The target was DprA-like DNA processing chain A, from unclassified Caudoviricetes.

Target sequence: MTRVLVTGGRHYEDEQRVILELAKFVARYGETLIVIHGDCPTGADRFANTFCETFKVPMLKWPAKWDQFGKSAGYRRNAHMLKYGQPTHGLVFPGGEGTAHMRKLMEDDGDIDVCVIP

Starting minibinder sequence: MRETLARVRRRLEEDPNLTREELEQIILTLADVLFRLATDPEATRGMTPADRAEISAEAFRLMRIAVDRLD

Computed backbone of the complex, before any changes:
Amino acid sequence: MTRVLVTGGRHYEDEQRVILELAKFVARYGETLIVIHGDCPTGADRFANTFCETFKVPMLKWPAKWDQFGKSAGYRRNAHMLKYGQPTHGLVFPGGEGTAHMRKLMEDDGDIDVCVIP
Amino acid sequence: MRETLARVRRRLEEDPNLTREELEQIILTLADVLFRLATDPEATRGMTPADRAEISAEAFRLMRIAVDRLD
């Protein structure tokens, strides 16, 4: 079972790059692929969500609770994705501090194949 | 859509020298076909469910071929 966690900035605009990278995963893993993302309404998460809805790829969505936790909500959601999503792969698109945090969590895990997109 | 898929199939079958950039553009073209099948009623007007399934299956098949040709 392949579970790819997508992370990237909420201002990331290169939807074609997101499509290309996810299409590679679909071609390689087919019906065993699940996509995990933070359900941000913009940026890499939004593009991943649109891709998965279109191509009927199962998703695990982890929205941050901004109203409840404010600025720390993204970091809390990132930890939750690692612990309960149990990704096997990471796809890291350009982003800010939240993206860097998610990347570090996946890299520190040691068992996740992390691909960083420049 | 069928014409787009036929053109892509010909390029993949007949051109052994497609560059990485060309293969990526082929993948994007195929993704657009799948996106329009799912979301664009004008692009799918007059298509039966069998027509949609056939076009979808061919687009995924060609996408796999293009991805396999990438390094």

All structures and binding outcomes described here were predicted by computation, with no experimental measurement behind them.

## Variant 1: E24F, L28I, A38K and L70I

Consider E24F, L28I, A38K and L70I, which together greatly worsened predicted binding relative to the starting design, the first reference. In that design, binder Glu24 on helix 2 formed a salt bridge with target Arg17 and lay against Leu20, while binder Leu28 rested on target Gln16, Ile19 and Leu20. Binder Ala38 and Leu70 only grazed the target. The variant could not be placed reliably and was discarded. Losing the salt bridge may have mattered, but the substitutions could not be judged separately.

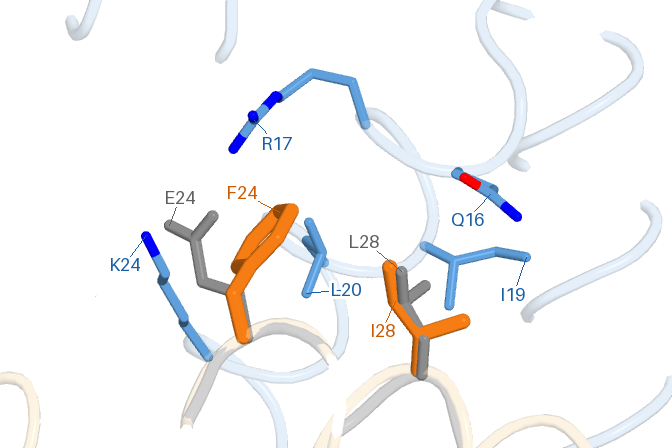
E24F and L28I near target Gln16, Arg17, Ile19, Leu20 and Lys24, with the variant laid onto the earlier pose (old side chains gray, new ones orange, target residues blue). These views use one predicted model apiece and draw its polar contacts as dashes; only those that persist from model to model count as bonds in the text.

## Variant 2: R64M

In the event of R64M, predicted affinity fell sharply. Binder Arg64, on helix 3, had rested against target Ala27, and with methionine no credible complex emerged. Methionine retains a long aliphatic chain, so the missing charged, hydrogen-bonding tip was a plausible cause. Arg64 was kept.

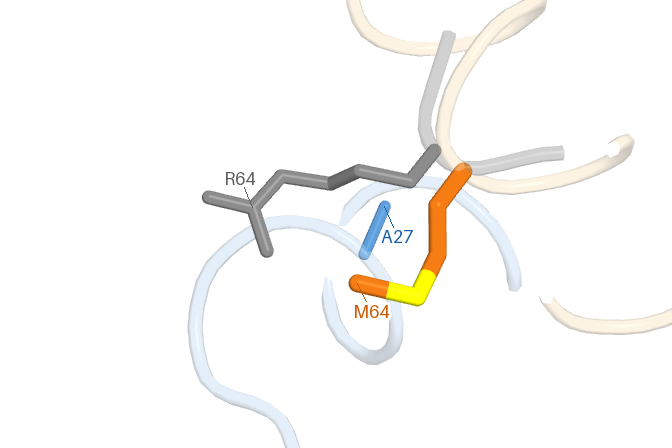
R64M beside target Ala27.

## Variant 3: L34K

With L34K in place, modelled binding was stronger than for the reference. Like the leucine before it, binder Lys34 on helix 2 lay against target Phe55, which now also met binder Met63. Lysine can offer its methylene groups to an aromatic ring while leaving its charge in water, which may have suited this position. The variant became the reference.

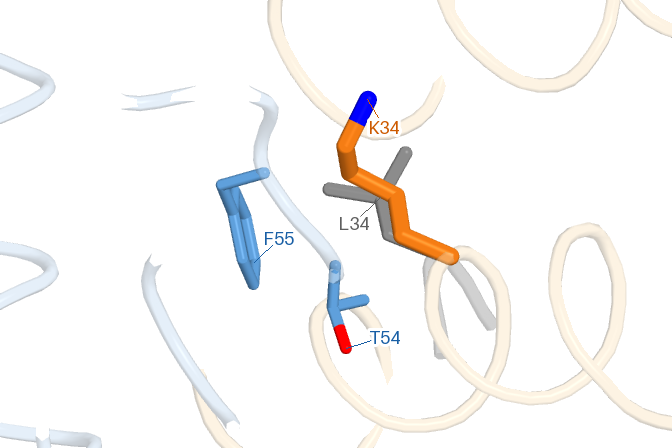
L34K beside target Thr54 and Phe55.

## Variant 4: K34L, T44I, D51E and F60R

With K34L, T44I, D51E and F60R, the binder ranked below the reference in predicted binding. The restored Leu34 still touched target Phe55, but Arg60 on helix 3 lost the contact that Phe60 had made with target Val26. Binder positions 44 and 51 had no lasting contact before or after. Undoing L34K could have explained the decline, although it was not isolated here. None of the substitutions was retained.

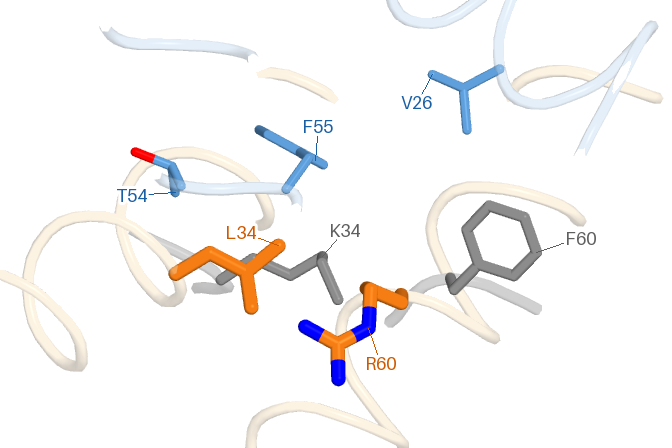
K34L and F60R with target Val26, Thr54 and Phe55.

## Variant 5: E24K

In simulations of the complex, the E24K variant bound far less favorably than the reference, and its position on the target was uncertain. The substitution replaced the acidic partner of target Arg17 with a positive charge, on a surface that also carried target Lys24. Attraction had probably given way to repulsion, and the glutamate stayed.

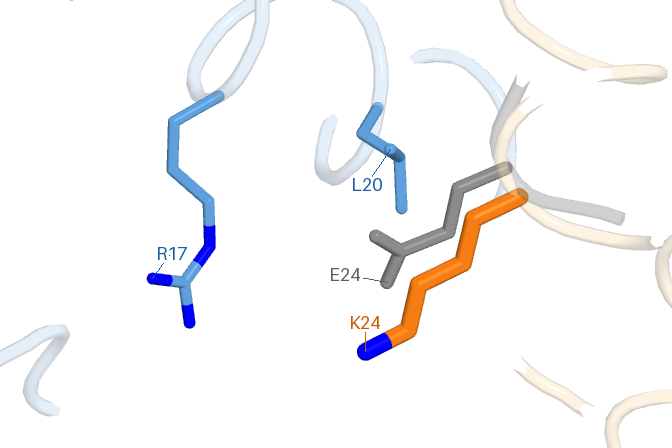
E24K near target Arg17 and Leu20.

## Variant 6: A31V

Scoring A31V suggested essentially unchanged binding. Binder Ala31, on helix 2, touched target Phe55, and the larger valine reached target Ile19 as well. This added nonpolar contact brought no clear predicted gain, so the reference kept its alanine.

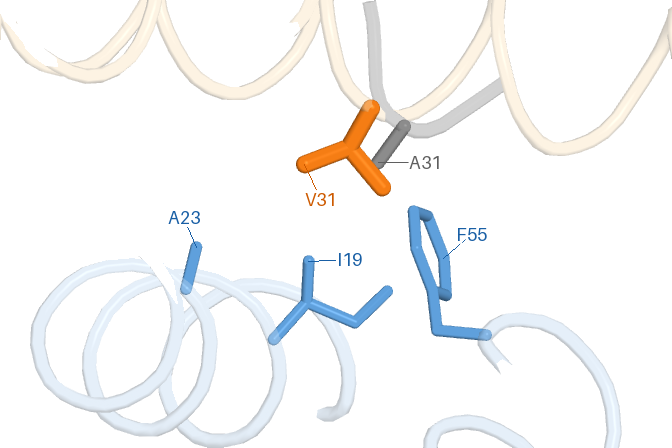
A31V with target Ile19, Ala23 and Phe55.

## Variant 7: V67R

Consider V67R, which left predicted binding about where it was. On helix 3, the arginine preserved the contacts of Val67 with target Lys24 and Ala27 and extended to target Arg28, bringing like charges together. Binder Glu24 switched its salt bridge from target Arg17 to Lys24, against which binder Leu70 also settled. Gains and penalties may have cancelled, and the substitution was not adopted.

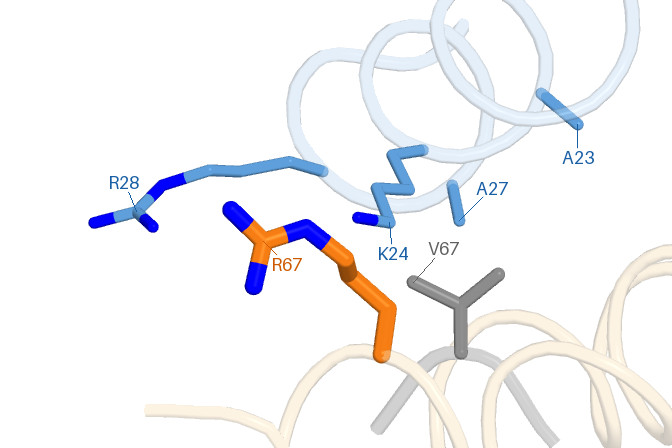
V67R with target Ala23, Lys24, Ala27 and Arg28.

## Variant 8: E24D

In the event of E24D, predicted affinity increased. The shorter acid remained against target Leu20 but paired with target Lys24 instead of Arg17. Binder Ile27 and Leu70 now also met that lysine, binder Val67 reached target Arg28, and binder Arg20 no longer sat close to the like charge of target Lys24. Aspartate appeared to preserve the charge pairing while letting the surrounding residues fit better. This variant became the reference.

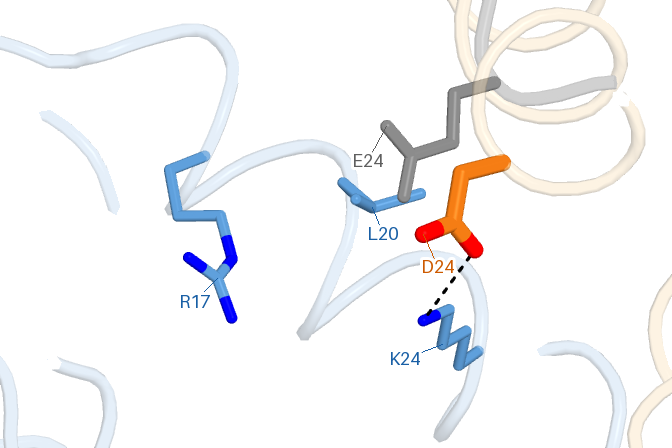
E24D with target Arg17, Leu20 and Lys24.

## Variant 9: F35L

With F35L in place, computed binding was much weaker than for the reference. Binder Phe35, on helix 2, had covered target Ile19, Phe51, Thr54 and Phe55, whereas leucine reached only Thr54. In this background, the smaller side chain probably left a largely hydrophobic patch poorly covered. The substitution was dropped.

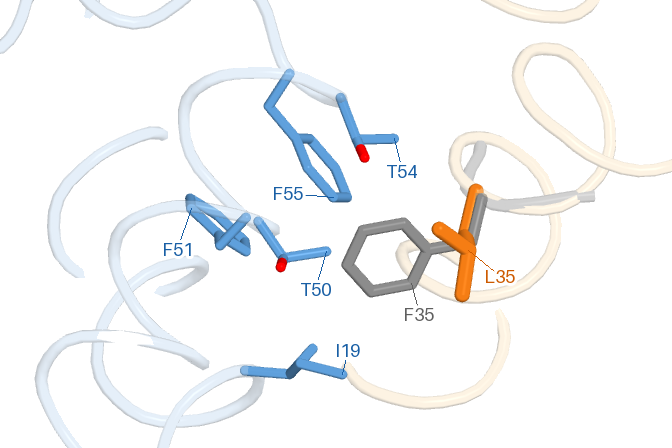
F35L with target Ile19, Thr50, Phe51, Thr54 and Phe55.

## Variant 10: F60Y

With F60Y, the binder ranked alongside the reference in predicted binding. Binder Phe60 had touched target Val26 and Ala27. Tyrosine kept only the Val26 contact, and binder Met63 came away from target Ala23. These contacts seemed to contribute little, and the added hydroxyl offered no evident benefit. The reference was unchanged.

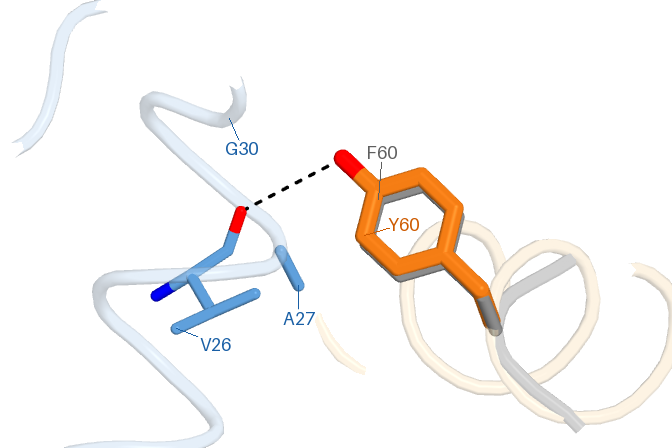
F60Y with target Val26, Ala27 and Gly30.

## Variant 11: A31V with Asp24 present

In simulations of the complex, A31V now gave more favorable binding than the reference. Here binder Ala31 only brushed target Ile19 and Phe55, and valine sat firmly against both, although binder Leu28 lost its own contact with Ile19. The same substitution had been neutral before E24D, suggesting that the altered fit had left a gap for a small branched side chain to fill. Val31 was carried into the new reference.

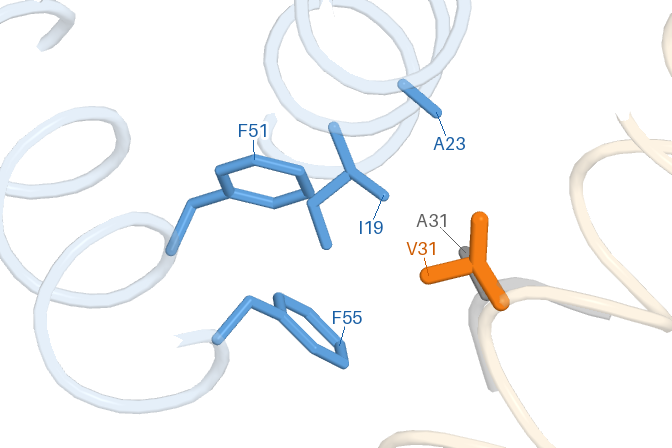
A31V with target Ile19, Ala23, Phe51 and Phe55.

## Variant 12: D24V

Scoring D24V suggested much poorer binding. Valine could in principle have rested on target Leu20, as binder Asp24 did, but could not replace the salt bridge to target Lys24. No dependable binding mode was found, implying that nonpolar contact alone was insufficient here. Asp24 was retained.

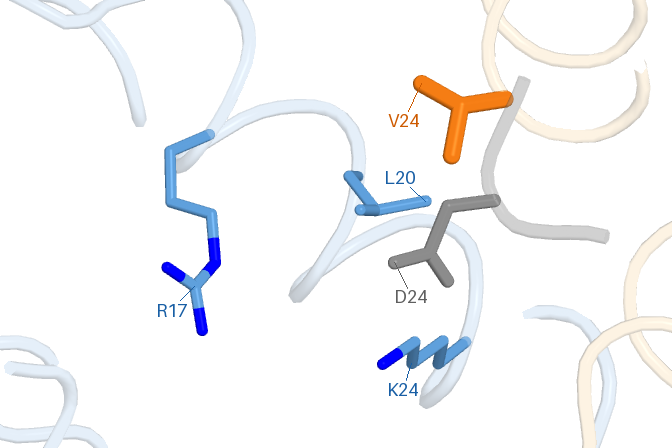
D24V near target Arg17, Leu20 and Lys24.

## Variant 13: F35K, R36K, F60A and M63V

Consider F35K, R36K, F60A and M63V, which jointly improved predicted binding. Binder Lys35 kept the contact of Phe35 with target Phe55 but not that with Thr54, and position 36 remained out of steady contact. On helix 3, Ala60 gave up target Val26 and Ala27, while Val63 only skimmed Ala23, where Met63 had rested, and Ala27. Binder Leu28 regained target Ile19.

These mostly diminished contacts did not explain the gain, and no single substitution could be credited. Despite the result for F35L, an aromatic residue at position 35 was evidently dispensable in this combination. The variant became the reference.

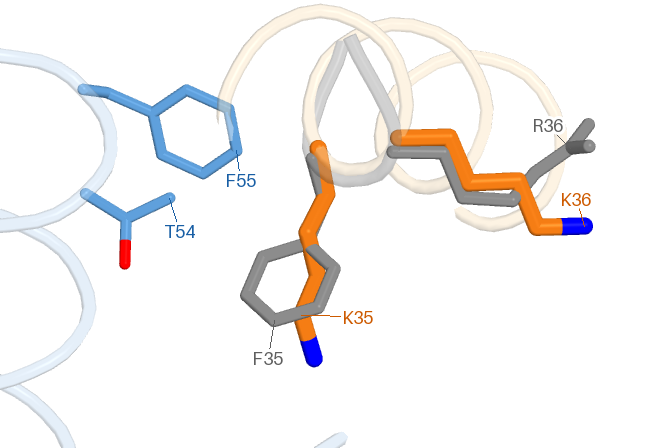
F35K and R36K with target Thr54 and Phe55.

## Variant 14: L28I, A38W, R64Q and V67L

In the event of L28I, A38W, R64Q and V67L together, predicted affinity dropped steeply, and the binder adopted a different pose. In the reference, binder Leu28 lay on target Gln16, Ile19 and Leu20, Arg64 hydrogen-bonded to the backbone of target Ala27, and Val67 rested on target Lys24, Ala27 and Arg28.

In the variant, binder Ile28 merely grazed target Tyr84, and Trp38 met target Pro58, whereas Ala38 had skimmed Thr54. Binder Gln64 hydrogen-bonded to target Lys65, and Leu67 lay against target His80 and Tyr84. Altering several interface positions at once had apparently cost the binder its original site, and the variant was discarded.

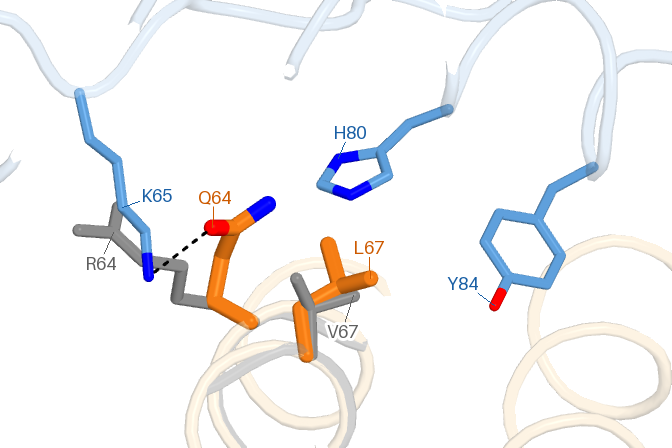
V67L and R64Q with target Lys65, His80 and Tyr84, with the old binder laid onto the new pose.

## Variant 15: L28P

With L28P in place, predicted binding was far weaker than for the reference, and no convincing complex formed. Proline lacks both the reach of leucine toward target Gln16, Ile19 and Leu20 and the backbone NH that a helix needs. It probably removed packing and distorted binder helix 2 as well. Leu28 stayed.

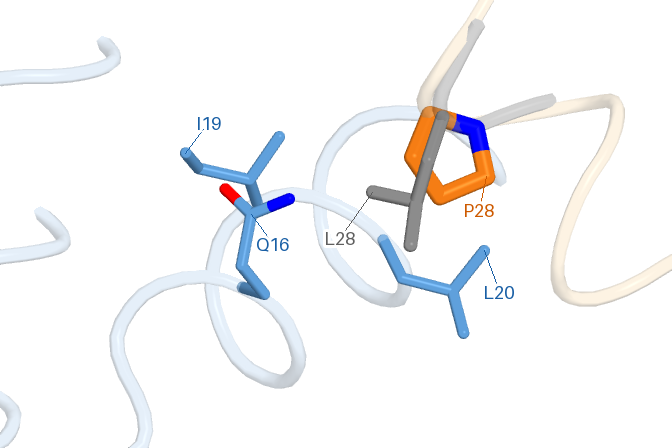
L28P near target Gln16, Ile19 and Leu20, with the variant laid onto the earlier pose.

## Variant 16: D24G

With D24G, the binder ranked far below the reference in predicted binding and had no well-defined placement. Glycine offered neither a charge for target Lys24 nor a side chain for target Leu20, and its flexibility may also have loosened the helix. It was not adopted.

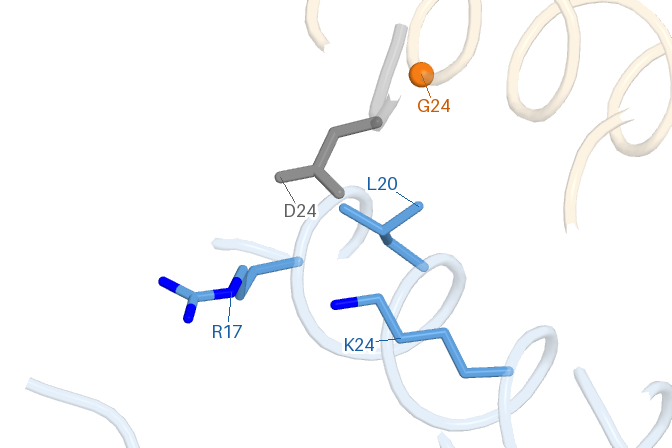
D24G near target Arg17, Leu20 and Lys24.

## Variant 17: D24W

In simulations of the complex, the D24W variant bound much less favorably than the reference, without a trustworthy pose. Tryptophan offered ample surface for target Leu20 but no charge for target Lys24. Since small, branched and bulky uncharged residues had all fared badly, loss of the carboxylate was the likeliest common cause. The aspartate remained.

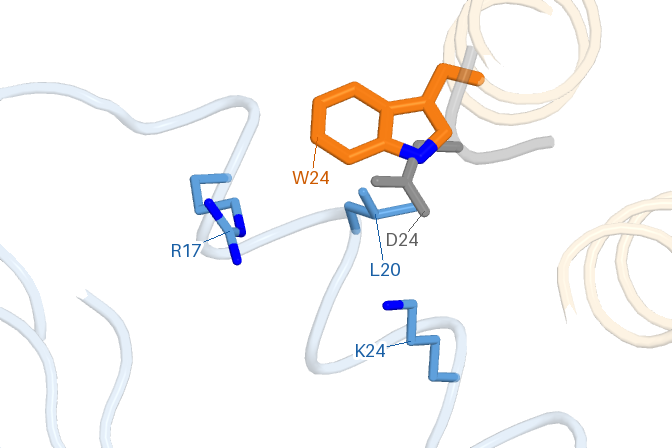
D24W near target Arg17, Leu20 and Lys24.

## Variant 18: I27Y

Scoring I27Y suggested substantially poorer binding. Binder Ile27, on helix 2, had fitted against target Leu20 and Lys24, whereas the tyrosine variant could not be positioned with any certainty. A long, rigid ring may have been too large for this close approach to the target helix. Ile27 was kept.

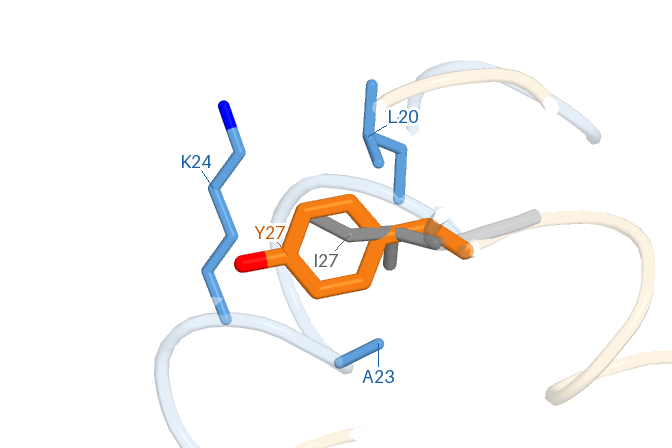
I27Y near target Leu20, Ala23 and Lys24.

## Variant 19: K34Y

Consider K34Y, which greatly worsened predicted binding. Binder Lys34 by now only brushed target Phe55, whereas tyrosine lay directly against it, so the contacts did not account for the loss. Together with the result for leucine, this suggested that the position preferred a flexible, charged residue to added hydrophobic surface. The reference stood.

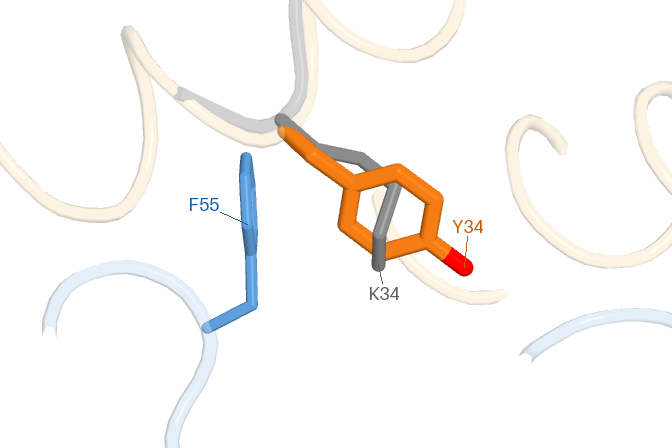
K34Y beside target Phe55.

## The final design and the requirements of the target

Variant 13 was the best design overall, with a confidently modelled interface and far better predicted binding than the starting design. It carried E24D, A31V, L34K, F35K, R36K, F60A and M63V.

Final sequence: MRETLARVRRRLEEDPNLTREELDQIILTLVDVKKKLATDPEATRGMTPADRAEISAEAARLVRIAVDRLD

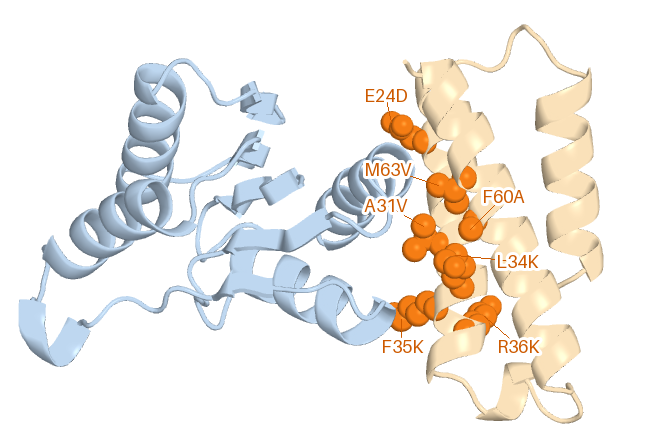
The final complex, with the target pale blue, the binder pale orange and side chains that differ from the start as orange spheres.

The predictions favored a binder that covered the helical surface around target Ile19, Leu20, Ala27 and Phe55 with modestly sized nonpolar groups and met the nearby basic residues with acids. On binder helix 2, this meant an acid at position 24, preferably aspartate paired with target Lys24, followed by Ile27 and Leu28 against target Leu20 and its neighbors. Valine at position 31 helped once Asp24 was present. Near target Phe55, lysine was preferred at position 34, while position 35 accepted phenylalanine or, alongside other substitutions, lysine.

On helix 3, the predictions favored Arg64, which hydrogen-bonded to the backbone of target Ala27. Binder Val67 and Leu70 lay against target Lys24, although position 67 also tolerated arginine, and position 60 did not require a ring. The terminal Asp71 paired with target Arg28, but its contribution was never tested.

The predictions argued against removing or reversing the charge at binder position 24, and against tyrosine at 27 or 34, proline at 28, leucine at 35 and methionine at 64. Additional contact did not by itself ensure better predicted binding, and the value of a substitution could depend on those already in place.